Mutating a minibinder against phenylacetate-coenzyme A ligase

The target was phenylacetate-coenzyme A ligase from a Candidatus Competibacteraceae bacterium.

Target sequence: MLIVRGVNVFPTQVEEQIMRIAQLSGIYQIHLSREGHMDNVEVHCELQPNVSGQLSASELQQLMKELQHHIKTNVGISTQVKVFESFALPRTLTGKSRRVFDERPKQT

Starting binder: NISLEDILQAYIESFILFGLVDSFDIKKRLRLKIDELLVMAQEKAGGASEFELAKIIKNYHQKHREKFKKITNTLREMVRKANERQAQ

Predicted starting complex, target first:
Amino acid sequence: MLIVRGVNVFPTQVEEQIMRIAQLSGIYQIHLSREGHMDNVEVHCELQPNVSGQLSASELQQLMKELQHHIKTNVGISTQVKVFESFALPRTLTGKSRRVFDERPKQT
Amino acid sequence: NISLEDILQAYIESFILFGLVDSFDIKKRLRLKIDELLVMAQEKAGGASEFELAKIIKNYHQKHREKFKKITNTLREMVRKANERQAQ
């Protein structure tokens, strides 16, 4: 479980929104950072092999906006989205915990 | 008994099928199969890192790009026919 701007977020909630988009492969990463006192969430995802290299800049932007909207509506957080070509993201072996990259300073 | 190339082909085919099916239940099952195939690929590749695996898969896909175009068309037709049978 991640806490982002006071919202409880499970990585599987983000994964489910990615799975709703046919042009995405389902491989993803969640990157957390903090600038000042603001949490930033960036979702990295990749295109399906059968559409990679075939989308216009306009189509990519629409895809990014669609995912951002699904995450905001169904998970409750604002995110940035980066879409990569097929097979550009590393192939994580250790399950869902290796898909989260939390670079926020620890507060102990 | 299964070669690295057989594993890589099945891995890429599973991602192609993942994008073609609409059922969330089927997508979840494909994700489990994809995870299993990735472990098998790592073992056959001598314990490759997650970045090395991505490169190996990308290179295999590019090397066999025309084959995967044909496989995509075949899988698309299979899904279309399955959907038509359910609509009957």

Nothing was measured experimentally; all structures and binding effects are computational predictions.

Round 1 made F24Y, R31A and E50F in the starting binder, the initial baseline. Phe24 had rested on target Glu16 and Met19, Arg31 had hydrogen-bonded to target Gly26, and Glu50 had lain along the target's Pro90–Thr92 loop. After these mutations, the binder was predicted to hold on more loosely than the baseline. The pose shifted: Tyr24 hydrogen-bonded to target Glu15, Ala31 made little contact, and Phe50 met target Phe87. Losing the grip on the loop may have mattered.

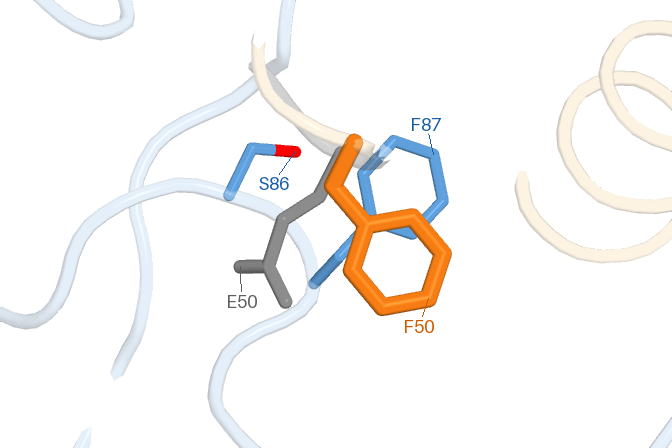
E50F near target Ser86 and Phe87, with the old side chain gray, the new one orange and target residues blue. Throughout, dashed lines are the polar contacts of just the one model drawn; the text follows the consensus of the predictions, so the two can differ.

Round 2 tried K27E, I57L and T72V, whose original residues touched target Met19, Phe87 and Asn50, respectively. Together they made a likely poorer binder than the baseline. Leu57 and Val72 kept those partners, but Glu27 lost steady contact, perhaps repelled by the target's acidic Glu15 and Glu16.

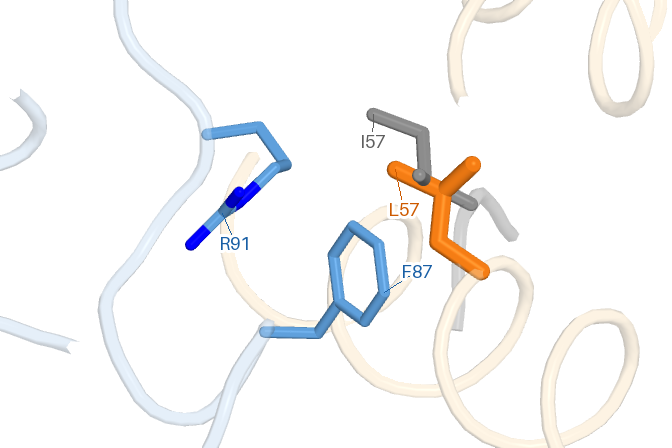
I57L with target Phe87 and Arg91.

Round 3 combined R31Y, Q42Y and A54D. Arg31 had bonded to target Gly26, Gln42 had touched target Leu93, and Ala54 had grazed target Phe87. Against the target, the variant performed far worse than the baseline in the prediction. No reliable pose emerged, so crowding by the tyrosines or burial of the aspartate's charge are only guesses.

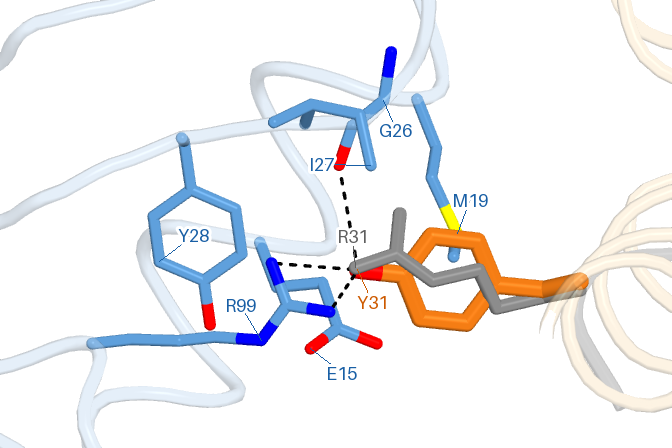
R31Y with target Glu15, Met19, Gly26 and Arg99.

Round 4 made R76P in the third helix, where Arg76 only brushed target Asn50. Once it was introduced, the predicted interaction persisted about unaltered, and the baseline stayed. Pro76 made no steady contact. Proline disrupts helices, but this position was probably too peripheral to matter.

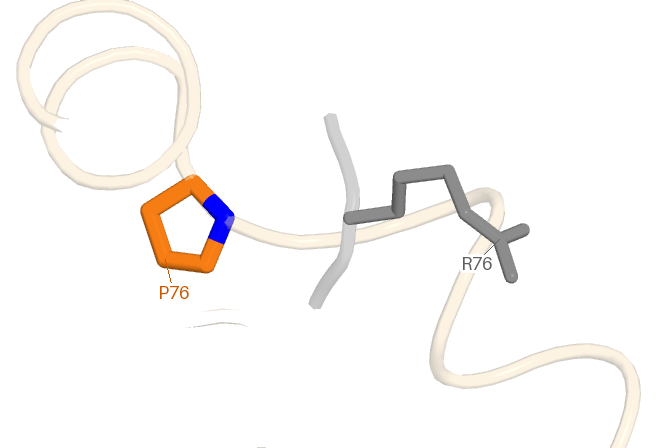
R76P, with no target residue close enough to draw.

Round 5 introduced G19N, Q42M and K58V. Gly19 had sat lightly against target Ala22 and Gln48, Gln42 against target Leu93, and Lys58 against target Phe87. Judged against the baseline, the set conferred greatly diminished predicted binding. The model could not place the binder confidently, leaving the cause open.

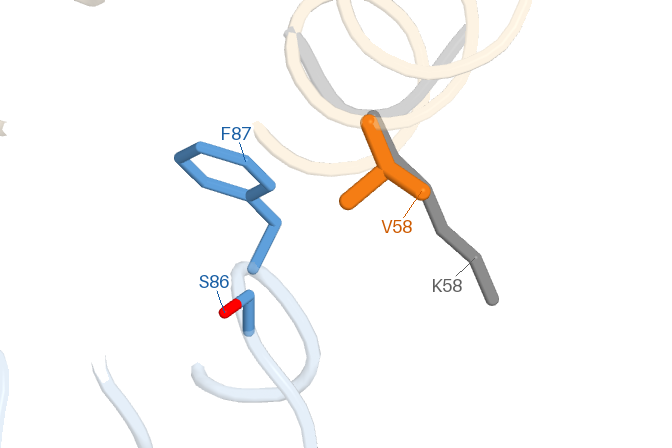
K58V with target Ser86 and Phe87.

Round 6 tested L53I in the third helix, where Leu53 contacted target Arg91 and Leu93. The variant was expected to keep roughly the baseline's affinity and was not adopted. Ile53 touched only Arg91, but binder Asp35 reached target Leu93 and Thr94, possibly compensating.

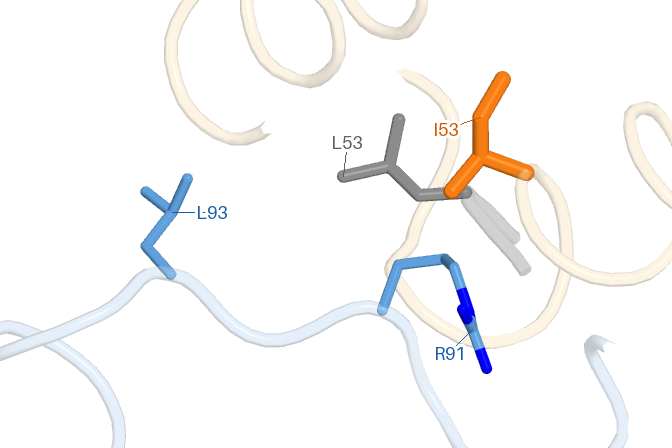
L53I with target Arg91 and Leu93.

Round 7 made G19S, T72R and R76T. Gly19 had lain near target Gln48, and the other two near target Asn50. With these mutations, the modelled binder held on more loosely than the baseline. Ser19 packed against Gln48 and Arg72 hydrogen-bonded to Asn50, while Thr76 had no steady partner and binder Phe15 lost its backbone bond to Gln48. These contacts did not clearly explain the decline.

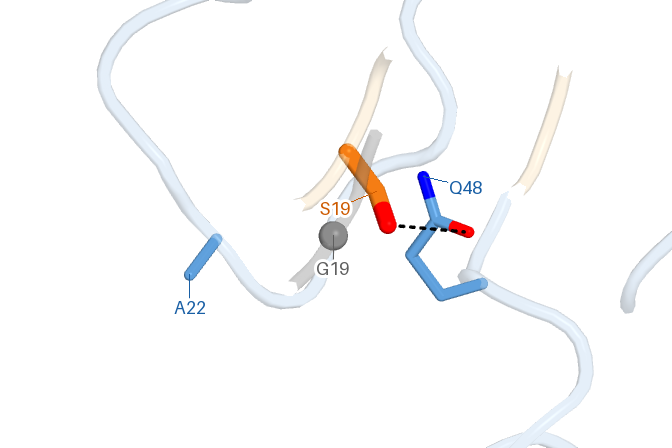
G19S with target Ala22 and Gln48.

Round 8 brought K27M, I57K and K58I. Lys27 had leaned on target Met19, and Ile57 and Lys58 on target Phe87. The prediction was a much poorer binder than the baseline, with no dependable pose. Replacing the hydrophobic Ile57 with a charged residue may have spoiled the packing around Phe87.

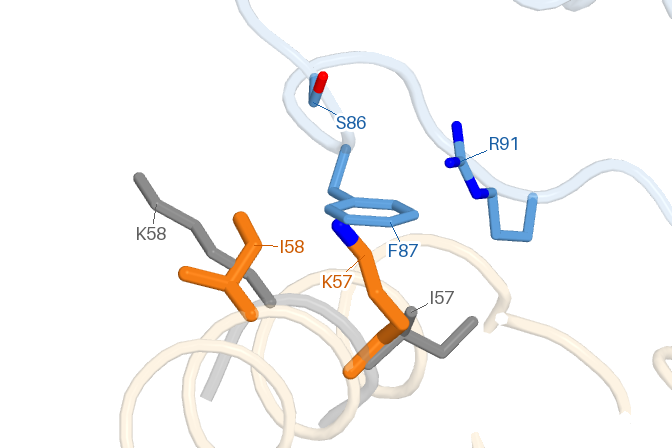
I57K and K58I with target Ser86, Phe87 and Arg91.

Round 9 made D35G in the second helix, where Asp35 only just reached target Arg99. The variant performed worse than the baseline in the prediction. Gly35 merely skimmed target Thr94. Glycine probably loosened the helix, and it removed a negative charge facing a positive patch.

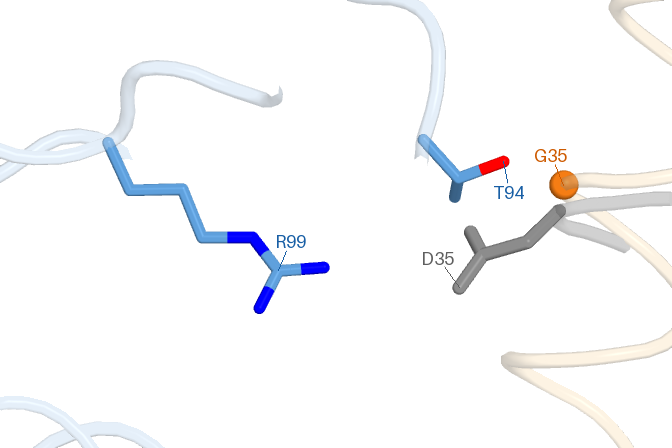
D35G with target Thr94 and Arg99.

Round 10 tried F15K, L38K and R76F. Phe15 had nestled among target Ser25, Ile27 and Pro49, Leu38 had touched target Arg91 and Leu93, and Arg76 had been marginal. With these in place, the predicted interaction weakened sharply and no trustworthy pose remained. Plausibly, Lys15 put charge on a hydrophobic patch and Lys38 repelled Arg91.

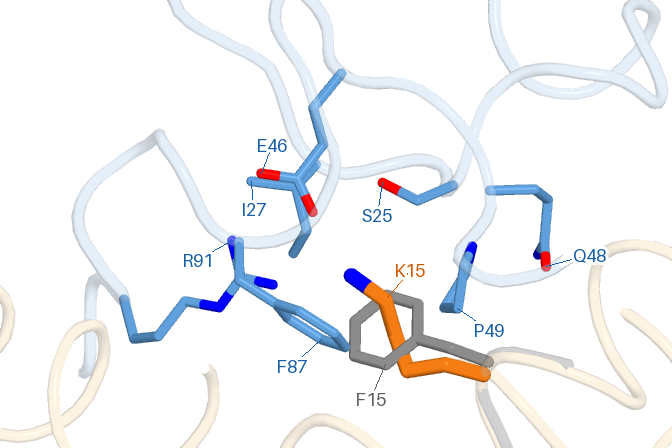
F15K with target Ser25, Ile27, Pro49 and Phe87.

Round 11 combined F18H, F24S and R31E. Both phenylalanines had packed against target Met19, and Arg31 had bonded to target Gly26. Relative to the baseline, they conferred diminished predicted binding. His18 and Glu31 made only glancing contact, and Ser24 no steady contact. Uncovering the hydrophobic Met19 was a likely cost.

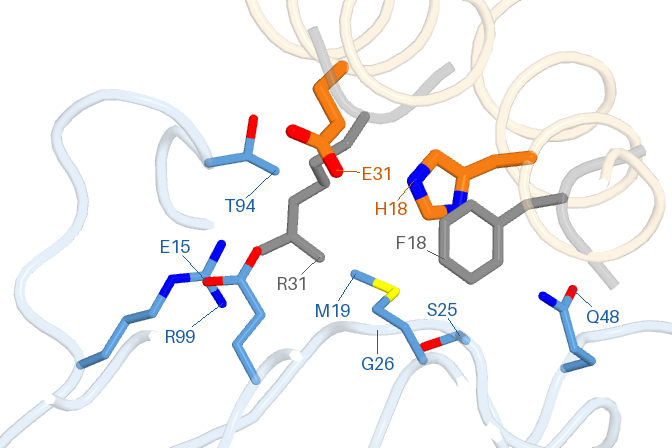
F18H and R31E with target Met19, Ser25, Gly26 and Arg99.

Round 12 tested G19N alone, at the first-helix glycine beside target Ala22 and Gln48. The variant was expected to lose much affinity. Asn19 pressed on Gln48, and binder Phe18 left target Ser25, suggesting too little room for asparagine. This mutation could have sufficed to explain round 5.

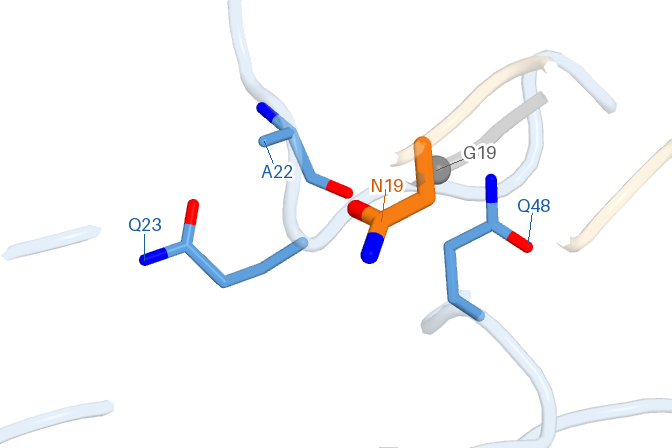
G19N with target Ala22, Gln23 and Gln48.

Round 13 made I16E, G19K and F24K. Ile16 had touched target Pro49, Gly19 had bordered target Gln48, and Phe24 had covered target Glu16 and Met19. Afterwards, the binder was predicted to hold on far more loosely than the baseline. Its placement was uncertain, but charges at two hydrophobic contacts and a long side chain at position 19 were all plausible liabilities.

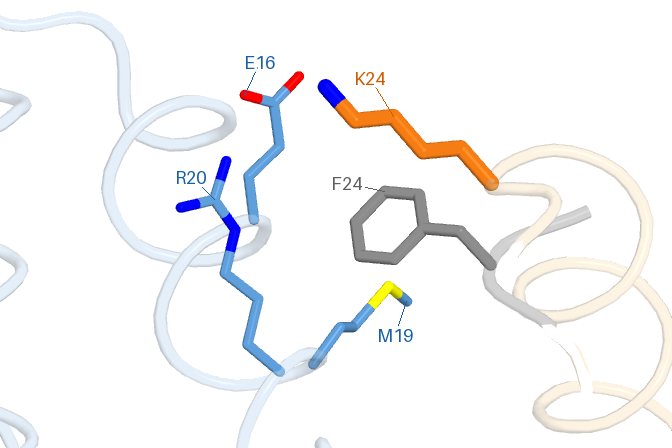
F24K with target Glu16, Met19 and Arg20.

Round 14 made Y11W in the first helix, where Tyr11 hydrogen-bonded to target Arg91. This was likely a far poorer binder than the baseline, and no convincing pose was found. Tryptophan is bulkier and lacks tyrosine's hydroxyl, so it may have both crowded the site and broken that bond.

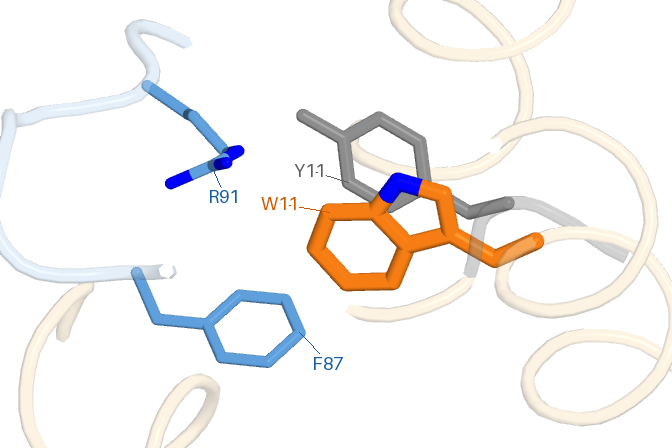
Y11W with target Phe87 and Arg91.

Round 15 placed E50M, L53V and K58L in the third helix. Glu50 and Leu53 had lined the target's Arg91 loop, and Lys58 had touched target Phe87. In the prediction, the variant performed far worse than the baseline. Without a credible pose, no contacts could explain why.

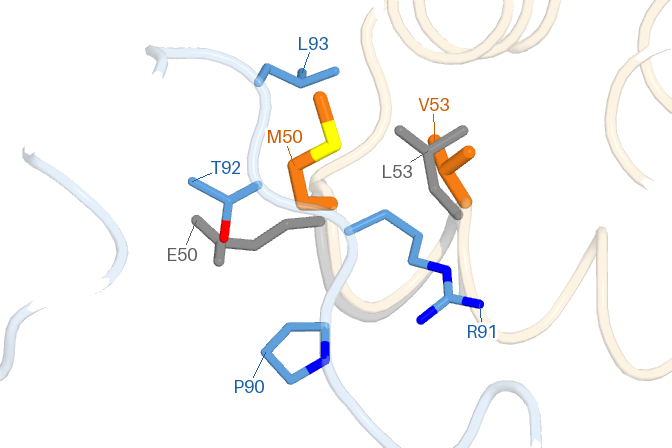
E50M and L53V with target Pro90, Arg91, Thr92 and Leu93.

Round 16 combined G19S, L38E and V39K. Gly19 had bordered target Gln48, Leu38 had rested on target Arg91 and Leu93, and Val39 had grazed Leu93. Once they were introduced, the predicted interaction strengthened, and the variant became the baseline. Ser19 met Gln48, and Lys39 brushed target Thr94. Glu38 kept leucine's contacts and hydrogen-bonded to the Leu93 backbone. Its negative charge plausibly suited Arg91, though no mutation here was tested alone.

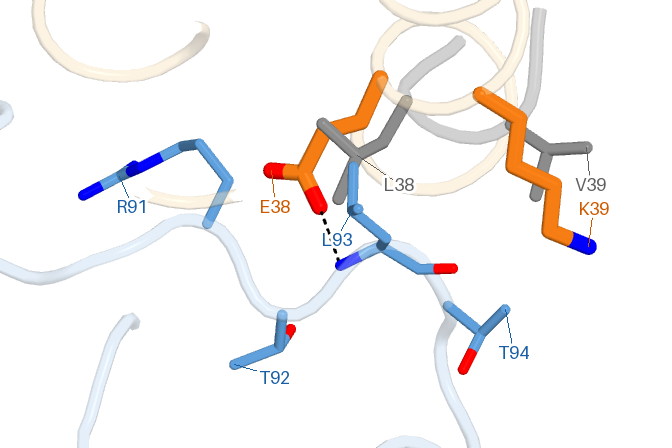
L38E and V39K with target Arg91, Leu93 and Thr94.

Round 17 made R31M in the second helix. In this baseline, Arg31 formed a salt bridge with target Glu15 and bonded to the backbone of target Gly26, but sat near the like-charged target Arg99. The mutation conferred improved predicted binding and was carried forward. Met31 only lightly touched target Ser25, Gly26 and Ile27, so relief of repulsion may have outweighed the lost bonds. Alanine, tyrosine and glutamate had also removed that positive charge, but alongside other mutations, and they may have fitted less well.

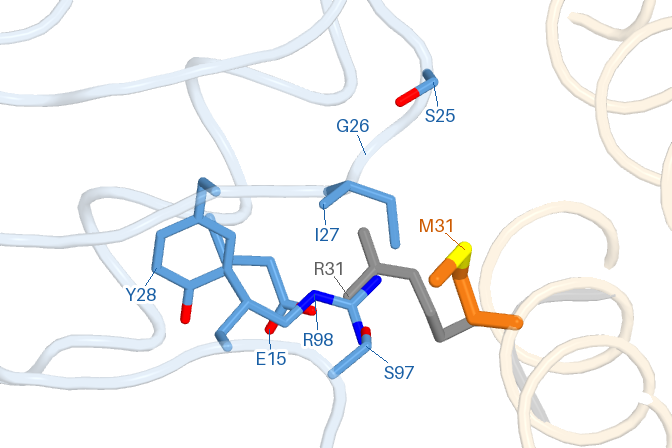
R31M with target Glu15, Ser25, Gly26 and Ile27.

Round 18 introduced F15L, E50S and A54L. Phe15 had touched target Ser25, Ile27, Pro49 and Phe87, Glu50 had followed the target's Pro90–Leu93 loop, and Ala54 had barely reached target Phe87 and Arg91. The variant was expected to gain affinity and became the baseline. Leu15 kept all those partners except Phe87, Ser50 hydrogen-bonded to the Arg91 backbone, and Leu54 packed against Phe87 and Arg91. Leu54 may have filled space that alanine left empty, although the credit could not be divided.

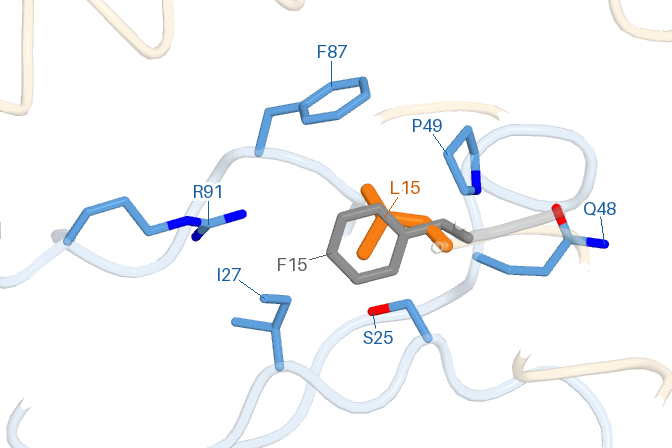
F15L with target Ser25, Ile27, Pro49 and Phe87.

That design was the best overall, with far better predicted binding than the start and a confidently modelled interface. It carried F15L, G19S, R31M, L38E, V39K, E50S and A54L.

Final binder: NISLEDILQAYIESLILFSLVDSFDIKKRLMLKIDELEKMAQEKAGGASSFELLKIIKNYHQKHREKFKKITNTLREMVRKANERQAQ

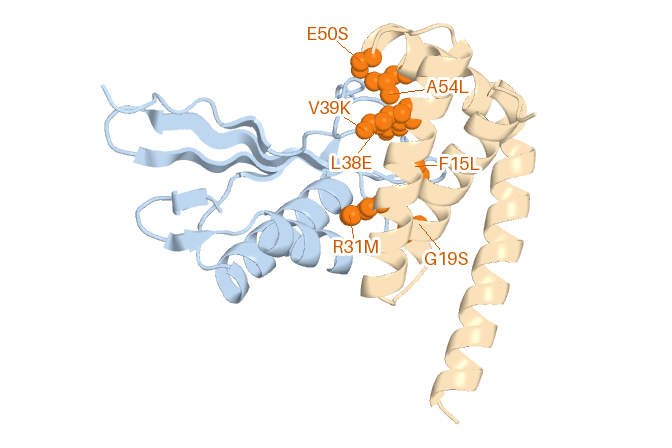
The final complex, with the target pale blue, the binder pale orange and the mutated side chains as orange spheres.

The predictions favored hydrophobic cover in several places: binder Ile12, Leu15 and Ile16 around target Pro49, binder Leu54 and Ile57 on target Phe87, and binder Phe18 and Phe24 over the target's Glu16–Gly26 stretch. Binder position 31 did best with a neutral, flexible methionine, and position 19 with a small residue, ultimately a serine hydrogen-bonded to target Gln48.

Around the target's arginines, the predictions favored polar and acidic partners. In the final model, binder Tyr11 and Ser50 hydrogen-bonded to target Arg91, binder Glu38 formed a salt bridge with it, and binder Asp35 paired with target Arg99. Single mutations argued against tryptophan at binder position 11, asparagine at 19, arginine at 31 and glycine at 35. Combined mutations argued, less firmly, against polar or charged replacements for the hydrophobic residues at 15, 16, 18, 24 and 57.